# Recognizing a helical patch on a DinB family protein

A proline stood at the centre of this site on a DinB family protein, its nonpolar ring set in a helix between a methionine and a leucine, with acidic side chains nearby. Facing it was a helical minibinder of 77 residues.

Target sequence: MESMTLFKYSRTSSLILLSKLDESLWDIQPEHWPNNIRWLAGHVYAEAEGFMHDADHDYEITRPDWMPLFLDGSRPSEWEGDVPSKEEILEALREQEGRIETFFSEKLHHKASKVRDLNGMKLETVDSALQFITWHEGIHLGDIKSLRLATK

Starting binder: MPTFTEEDIERLAAVSGWSESRLAFFLRSFARNFGELSPEDKREFDRQLEASRRTGDASGLLAFLVKHYYEVARVRR

None of these binders was made or assayed; their structures and binding effects are all predictions.

In the starting model, binder Phe25, Phe26 and Ser29 from helix 2 and Tyr69 from helix 4 surrounded that proline, target Pro68. Binder Ser19, Ser21, Arg22 and Arg28 met an acidic rim formed by target Asp65, Glu80 and Asp82. At each step, a script mutated the best design so far, called the reference, and the variant was compared with it.

## Helix 2 and the residues before it

Step 1 changed binder Arg28 to His, Ser29 to Thr and Arg76 to Val, and the modelled interaction got weaker. In helix 2, Arg28 had formed a salt bridge with target Glu80 and Ser29 had rested against target Pro68; Arg76, in helix 4, had no lasting partner. Histidine is shorter than arginine and mostly neutral, so the bridge may have been lost, but the variant could not be placed reliably on the target.

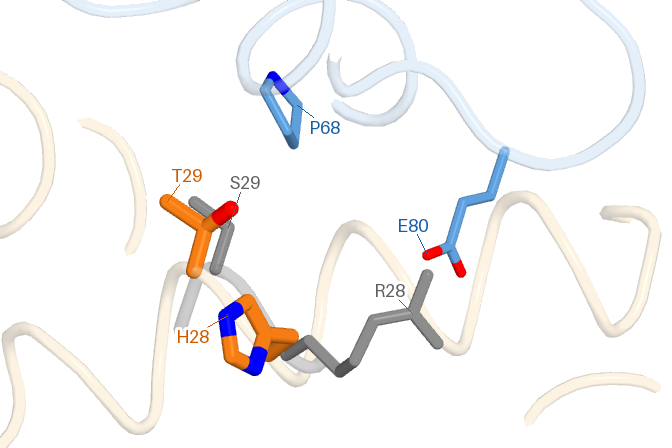
Binder Ser29 to Thr and Arg28 to His near target Pro68 and Glu80, with old side chains in gray, new ones in orange and target residues in blue. Here and below, any dashes link polar atoms that lie close in one sampled model; the text counts only contacts that most of the models share.

Step 2 combined Arg22 to Asn, Phe25 to Leu, Arg74 to Lys and Arg77 to Lys. This binder was predicted to bind far more weakly. Arg22 had paired with target Asp65 and Asp82, while Phe25 had lain across target Pro68, Leu69, Glu78 and Trp79. Near the binder's C terminus, Arg74 had touched target Lys114, and Arg77 had grazed target Asp72. No dependable pose emerged, but losing the charge and the ring in helix 2 plausibly cost more than the charge-preserving lysines did.

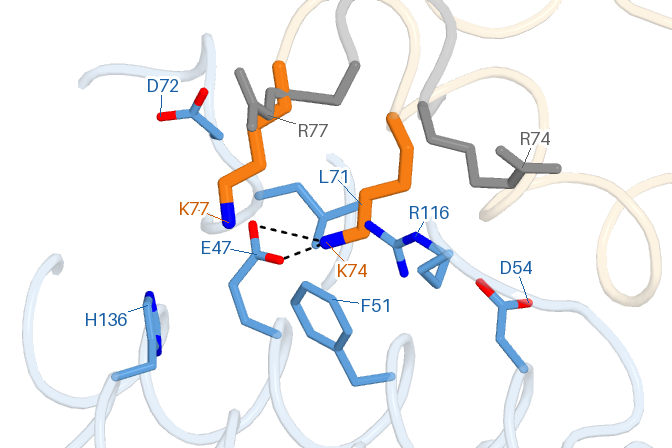
Binder Arg74 to Lys and Arg77 to Lys, with target residues including Asp54, Asp72 and Arg116.

In step 3, binder Trp18 to His made the modelled interaction much weaker. From the loop before helix 2, the tryptophan had leaned against target Pro64 and Asp65. The histidine's contacts were uncertain, but this lone mutation tied the loss to position 18. A smaller, more polar ring probably could not replace the broad surface of the indole.

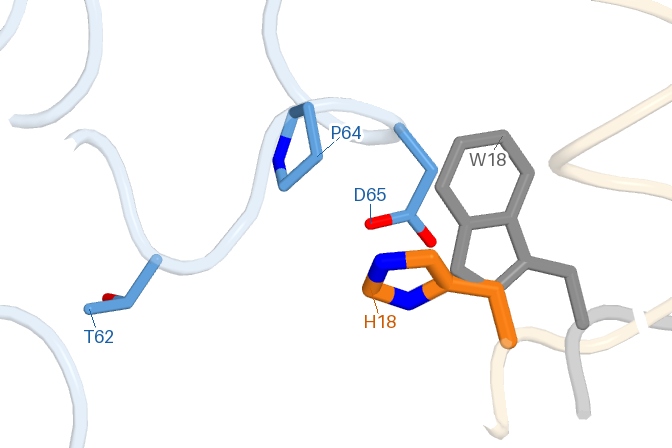
Binder Trp18 to His beside target Thr62, Pro64 and Asp65.

Step 4, binder Glu6 to Pro, left predicted binding about the same, and the starting design remained the reference. Neither residue had a steady contact with the target. Proline is often tolerated at the beginning of a helix, which may explain its neutrality this early in helix 1.

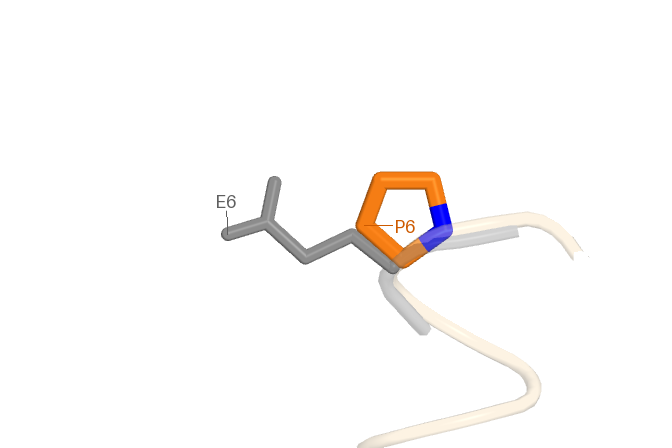
Binder Glu6 to Pro, with no target residue near enough to draw.

## The tyrosines of helix 4

With Phe25 to Ala, Tyr69 to Arg and Tyr70 to Asp, the binder of step 5 greatly underperformed in silico. Tyr69 had covered target Met67 and Pro68. Tyr70 had nestled among target Gly50, His53, Ile61 and Leu71, hydrogen bonding to the Gly50 backbone. The variant had no clear placement. Putting charges against these largely nonpolar surfaces while removing the Phe25 ring probably undid much of the packing, though the individual costs could not be separated.

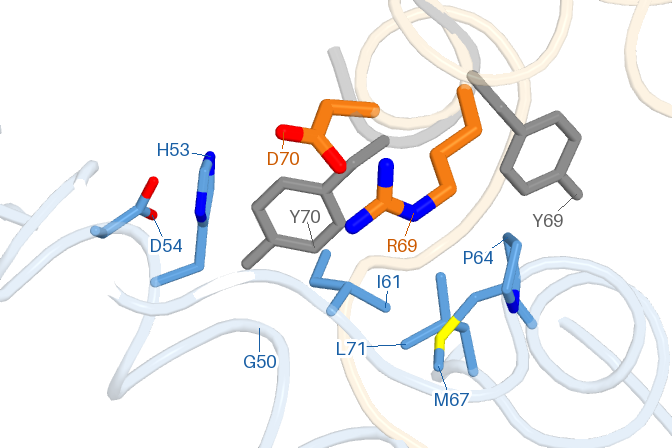
Binder Tyr70 to Asp and Tyr69 to Arg, overlaid on the reference pose near target Gly50, Ile61, Met67 and Leu71.

Step 6 introduced Val15 to Ala, Ser21 to Arg, Tyr69 to Arg and Tyr70 to Pro, and the result was expected to be a far weaker binder. Val15, in helix 1, had no regular target partner, but Ser21 had hydrogen bonded to both the backbone and side chain of target Asp82. The new pose was unresolved. Arginine may have been too long for the serine's place, and besides the loss of both tyrosine rings, proline could have distorted helix 4.

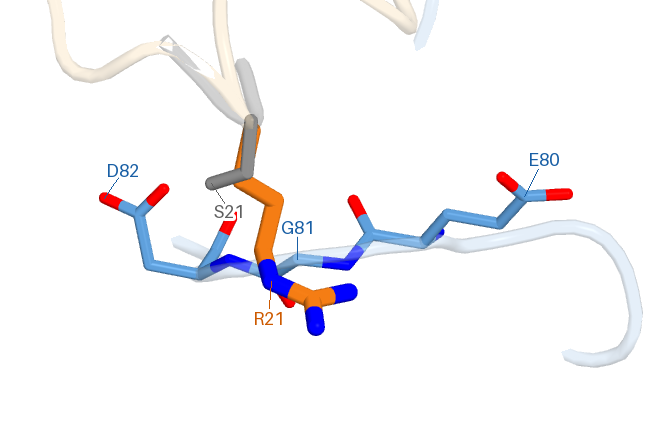
Binder Ser21 to Arg, overlaid on the reference pose beside target Glu80, Gly81 and Asp82.

Step 7 changed binder Ser21 to Ala, Phe25 to Lys, Arg28 to Asn and Tyr70 to Phe; the variant was predicted to bind more weakly. Ala21 only brushed target Asp82, and Asn28 lost the bridge to target Glu80. Lys25 traded the ring's broad packing for a hydrogen bond to the backbone of target Glu78, while binder Ser29 lost touch with target Pro68. Phe70 sat against target Gly50, Ile61, Met67 and Leu71 but had no hydroxyl for the backbone bond. Any of these losses could have contributed.

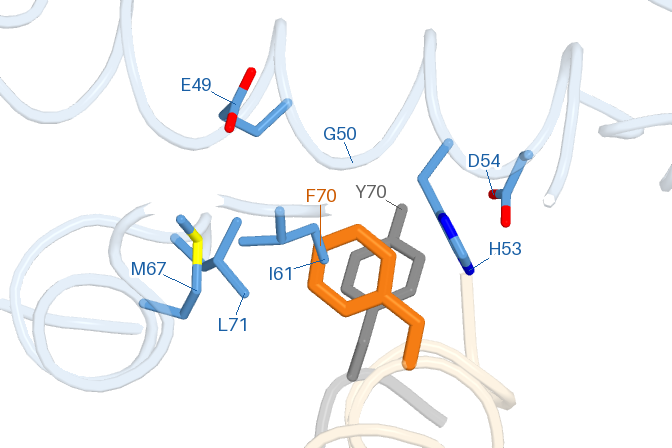
Binder Tyr70 to Phe among target residues including Gly50, Ile61, Met67 and Leu71.

## Around the contact face

Step 8 brought binder Ala14 to Arg in helix 1, with Asn33 to Leu and Phe34 to Ala in helix 2. The modelled interaction got stronger, and this design became the reference. None of these positions held a steady target contact before or after. Elsewhere, binder Arg22 gained a hydrogen bond to the backbone of target Asp82 as Ser21 lost its own, and binder Phe25 and Arg74 gained packing against target Glu80 and Arg116, respectively. The helices may have settled differently, but the contacts offered no direct explanation.

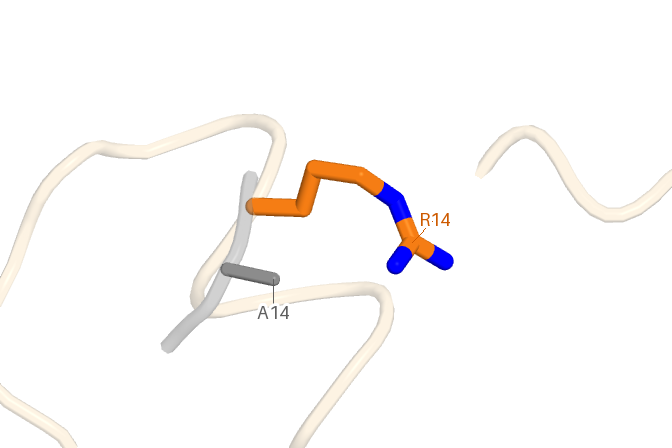
Binder Ala14 to Arg, with no target residue within drawing range.

Step 9 tried binder Phe25 to Val, Arg28 to Leu and Arg74 to Glu, which greatly underperformed the new reference in silico. Arg74 had formed a salt bridge with target Asp54, despite lying against the positive Lys114 and Arg116. Glutamate might suit those basic target residues but would be expected to repel Asp54. Valine also lacked the reach of Phe25 across the proline patch, and leucine could not pair with target Glu80. Without a trustworthy pose, these remained inferences.

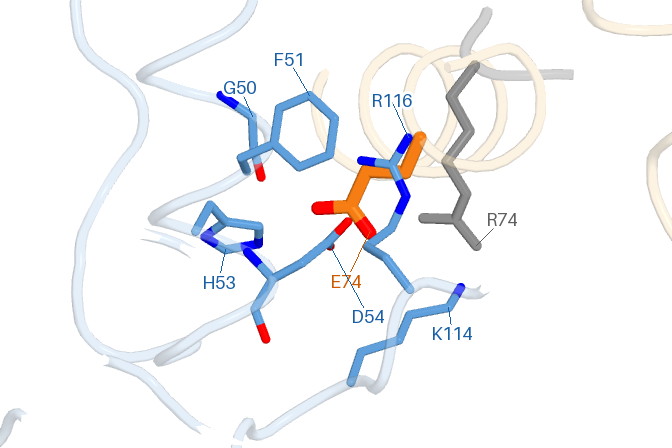
Binder Arg74 to Glu, superimposed on the reference pose near target Asp54, Lys114 and Arg116.

In step 10, Phe26 to Gln, Tyr69 to Trp and Ala73 to Gln gave what was expected to be a much weaker binder. Phe26 and Tyr69 had shared target Met67 and Pro68; Tyr69 also reached target Leu71, which Ala73 just skimmed. The variant's position was uncertain. Gln26 may have removed nonpolar cover, while the larger side chains in helix 4 may have crowded a close fit.

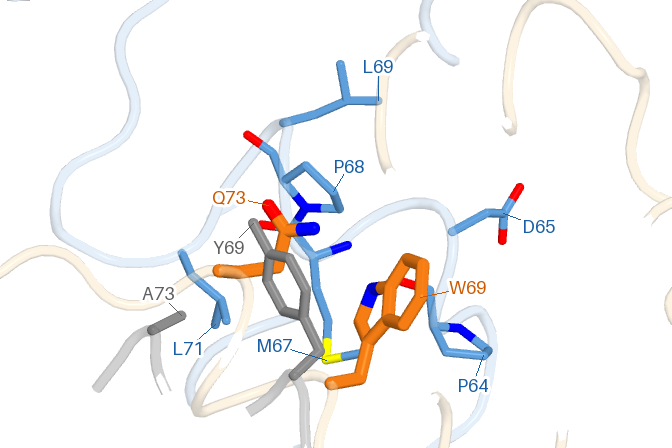
Binder Tyr69 to Trp and Ala73 to Gln, superimposed on the reference pose near target Met67, Pro68 and Leu71.

Step 11 changed Arg11 to Ala, Arg76 to Ala and Arg77 to Gln. The binder was predicted to bind more tightly, and all three mutations were carried forward. Positions 11 and 76, in helices 1 and 4, made no persistent target contact in either form. The terminal Gln77 settled against target Asp72, whereas the reference's arginine had no steady partner. That contact may have helped, as may the removal of surplus positive charge.

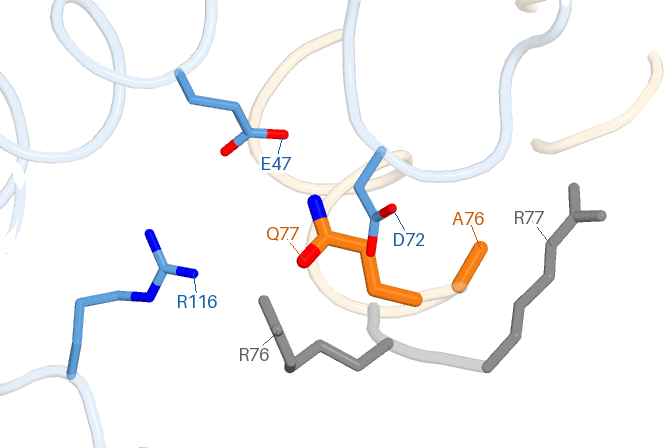
Binder Arg77 to Gln and Arg76 to Ala near target Glu47, Asp72 and Arg116, with the old binder laid onto the new pose.

## The polar edges of the site

Step 12 combined binder Ser19 to Gln, Ser21 to Ala, Arg28 to Asn and Tyr69 to Phe, and the modelled interaction became far weaker. Both serines had hydrogen bonded to target Asp82, and Arg28 had paired with target Glu80. No reliable pose was found. Phenylalanine could in principle have preserved the packing of Tyr69 against target Met67, Pro68 and Leu71, so the polar losses seemed the likelier cause.

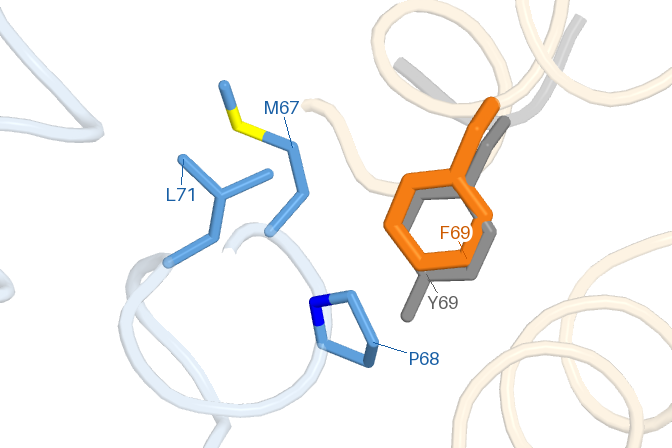
Binder Tyr69 to Phe beside target Met67, Pro68 and Leu71.

After Ser21 to Ala, Arg32 to Tyr and Arg74 to Glu in step 13, the binder was predicted to bind much more weakly. Arg32, in helix 2, had made only glancing contact with target Glu78. The other mutations removed a hydrogen bond donor for target Asp82 and reversed the charge facing target Asp54. Both edges of the interface may have loosened, although the new contacts could not be established.

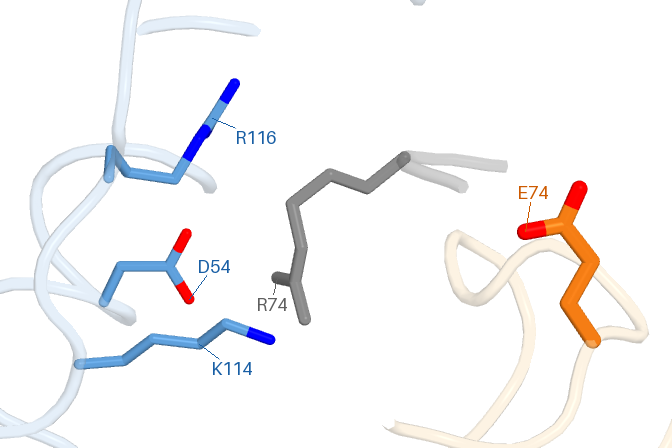
Binder Arg74 to Glu, placed on the reference pose with target Asp54, Lys114 and Arg116.

The binder of step 14, carrying Arg22 to Gln, Val66 to Phe and Tyr70 to Phe, underperformed by a wide margin in silico. Arg22 had bridged target Asp65 and Asp82, which neutral glutamine could not do by charge. Tyr70 had hydrogen bonded to target Asp54, Arg116 and the Gly50 backbone, a role closed to phenylalanine. Val66, in helix 4, had touched target Pro64, where a ring might have been too bulky. The pose was uncertain, and no mutation could be singled out.

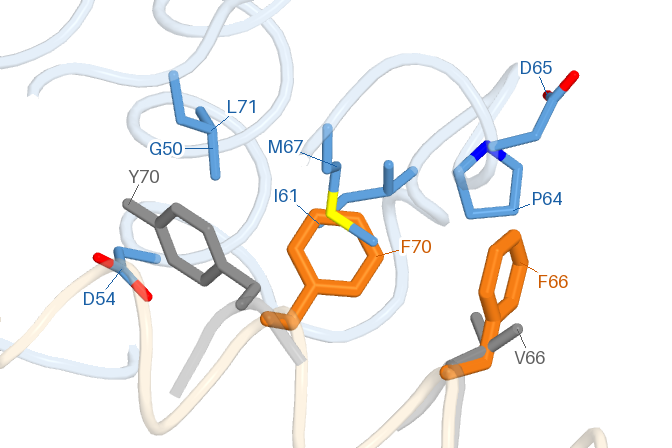
Binder Tyr70 to Phe and Val66 to Phe, placed on the reference pose near target Gly50, Asp54, Ile61 and Pro64.

## The helices facing target Pro64 and Pro68

Step 15, Leu23 to Ala, was expected to give a stronger binder and became the reference. Neither side chain at this helix 2 position engaged the target steadily, so the effect was presumably indirect, perhaps through repacking of the binder. Binder Phe26 gained packing against target Asp65 and Met67, and binder Glu71 formed a salt bridge with target Lys114. Meanwhile binder Tyr70 lost its contact with target Ile61 and its hydrogen bonds to Gly50 and Asp54, suggesting that these were dispensable.

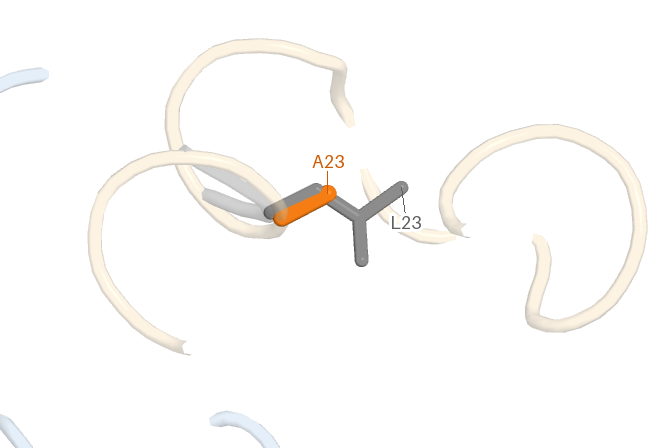
Binder Leu23 to Ala, with no target residue close enough to show.

Step 16 changed binder Ser29 to Asn, Glu36 to Gly, Lys42 to Ala and Val66 to Ser. It outperformed the reference in silico and was kept. Asn29 and Ser66 maintained their predecessors' contacts with target Pro68 and Pro64, respectively, while positions 36 and 42, in helices 2 and 3, remained without stable partners. Binder Tyr70 and Arg74 regained packing against target Ile61 and Lys114, respectively. However, binder Trp18 parted from target Pro64, Phe26 from Met67, and Glu71 from its bridge with Lys114. This mixed exchange did not clearly explain the gain.

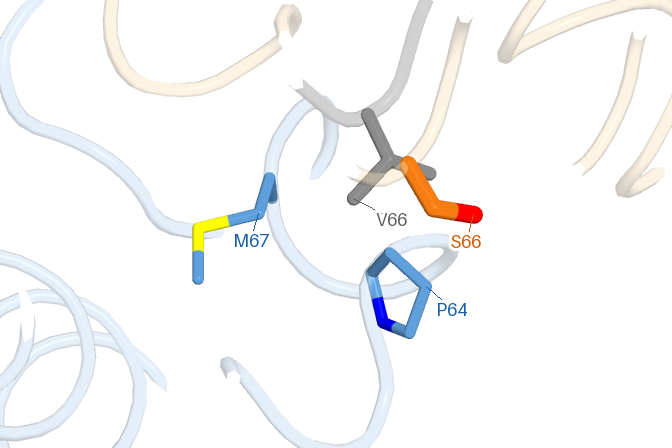
Binder Val66 to Ser beside target Pro64 and Met67.

## The interface as a whole

The design from step 16 was the best overall. It carried the mutations of steps 8, 11, 15 and 16 and was predicted to bind far more tightly than the start, with a confidently modelled interface.

Final binder: MPTFTEEDIEALARVSGWSESRAAFFLRNFARLAGGLSPEDAREFDRQLEASRRTGDASGLLAFLSKHYYEVARVAQ

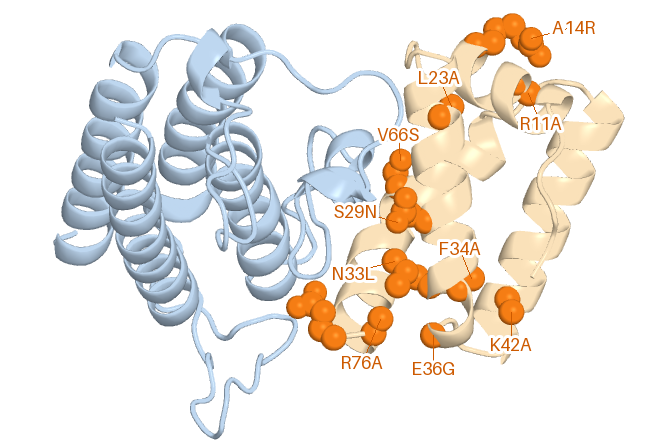
The final complex, with the target in pale blue, the binder in pale orange and side chains that differ from the start as orange spheres.

The predictions favored an aromatic cover over target Pro68 and its neighbours, supplied by binder Phe25, Phe26 and Tyr69, with Tyr70 against target Gly50, Ile61 and Leu71. They also favored the large ring of binder Trp18 beside target Asp65, the only contact residue mutated alone; the other interface preferences were inferred from combined mutations. At the edges, they favored small hydroxyl side chains at binder positions 19 and 21 for target Asp82, and arginines at 22 for target Asp65 and Asp82, at 28 for Glu80 and at 74 for Asp54. Modest polar side chains were accommodated at binder positions 29, 66 and 77.

The changes to avoid, by the same predictions, were shrinking or charging the aromatic residues, removing the serine hydroxyls facing target Asp82, and neutralizing or reversing the bridging arginines. Added bulk along the contact face of helix 4 was also suspect. Predicted gains came from keeping this central set intact while changing residues around and behind it.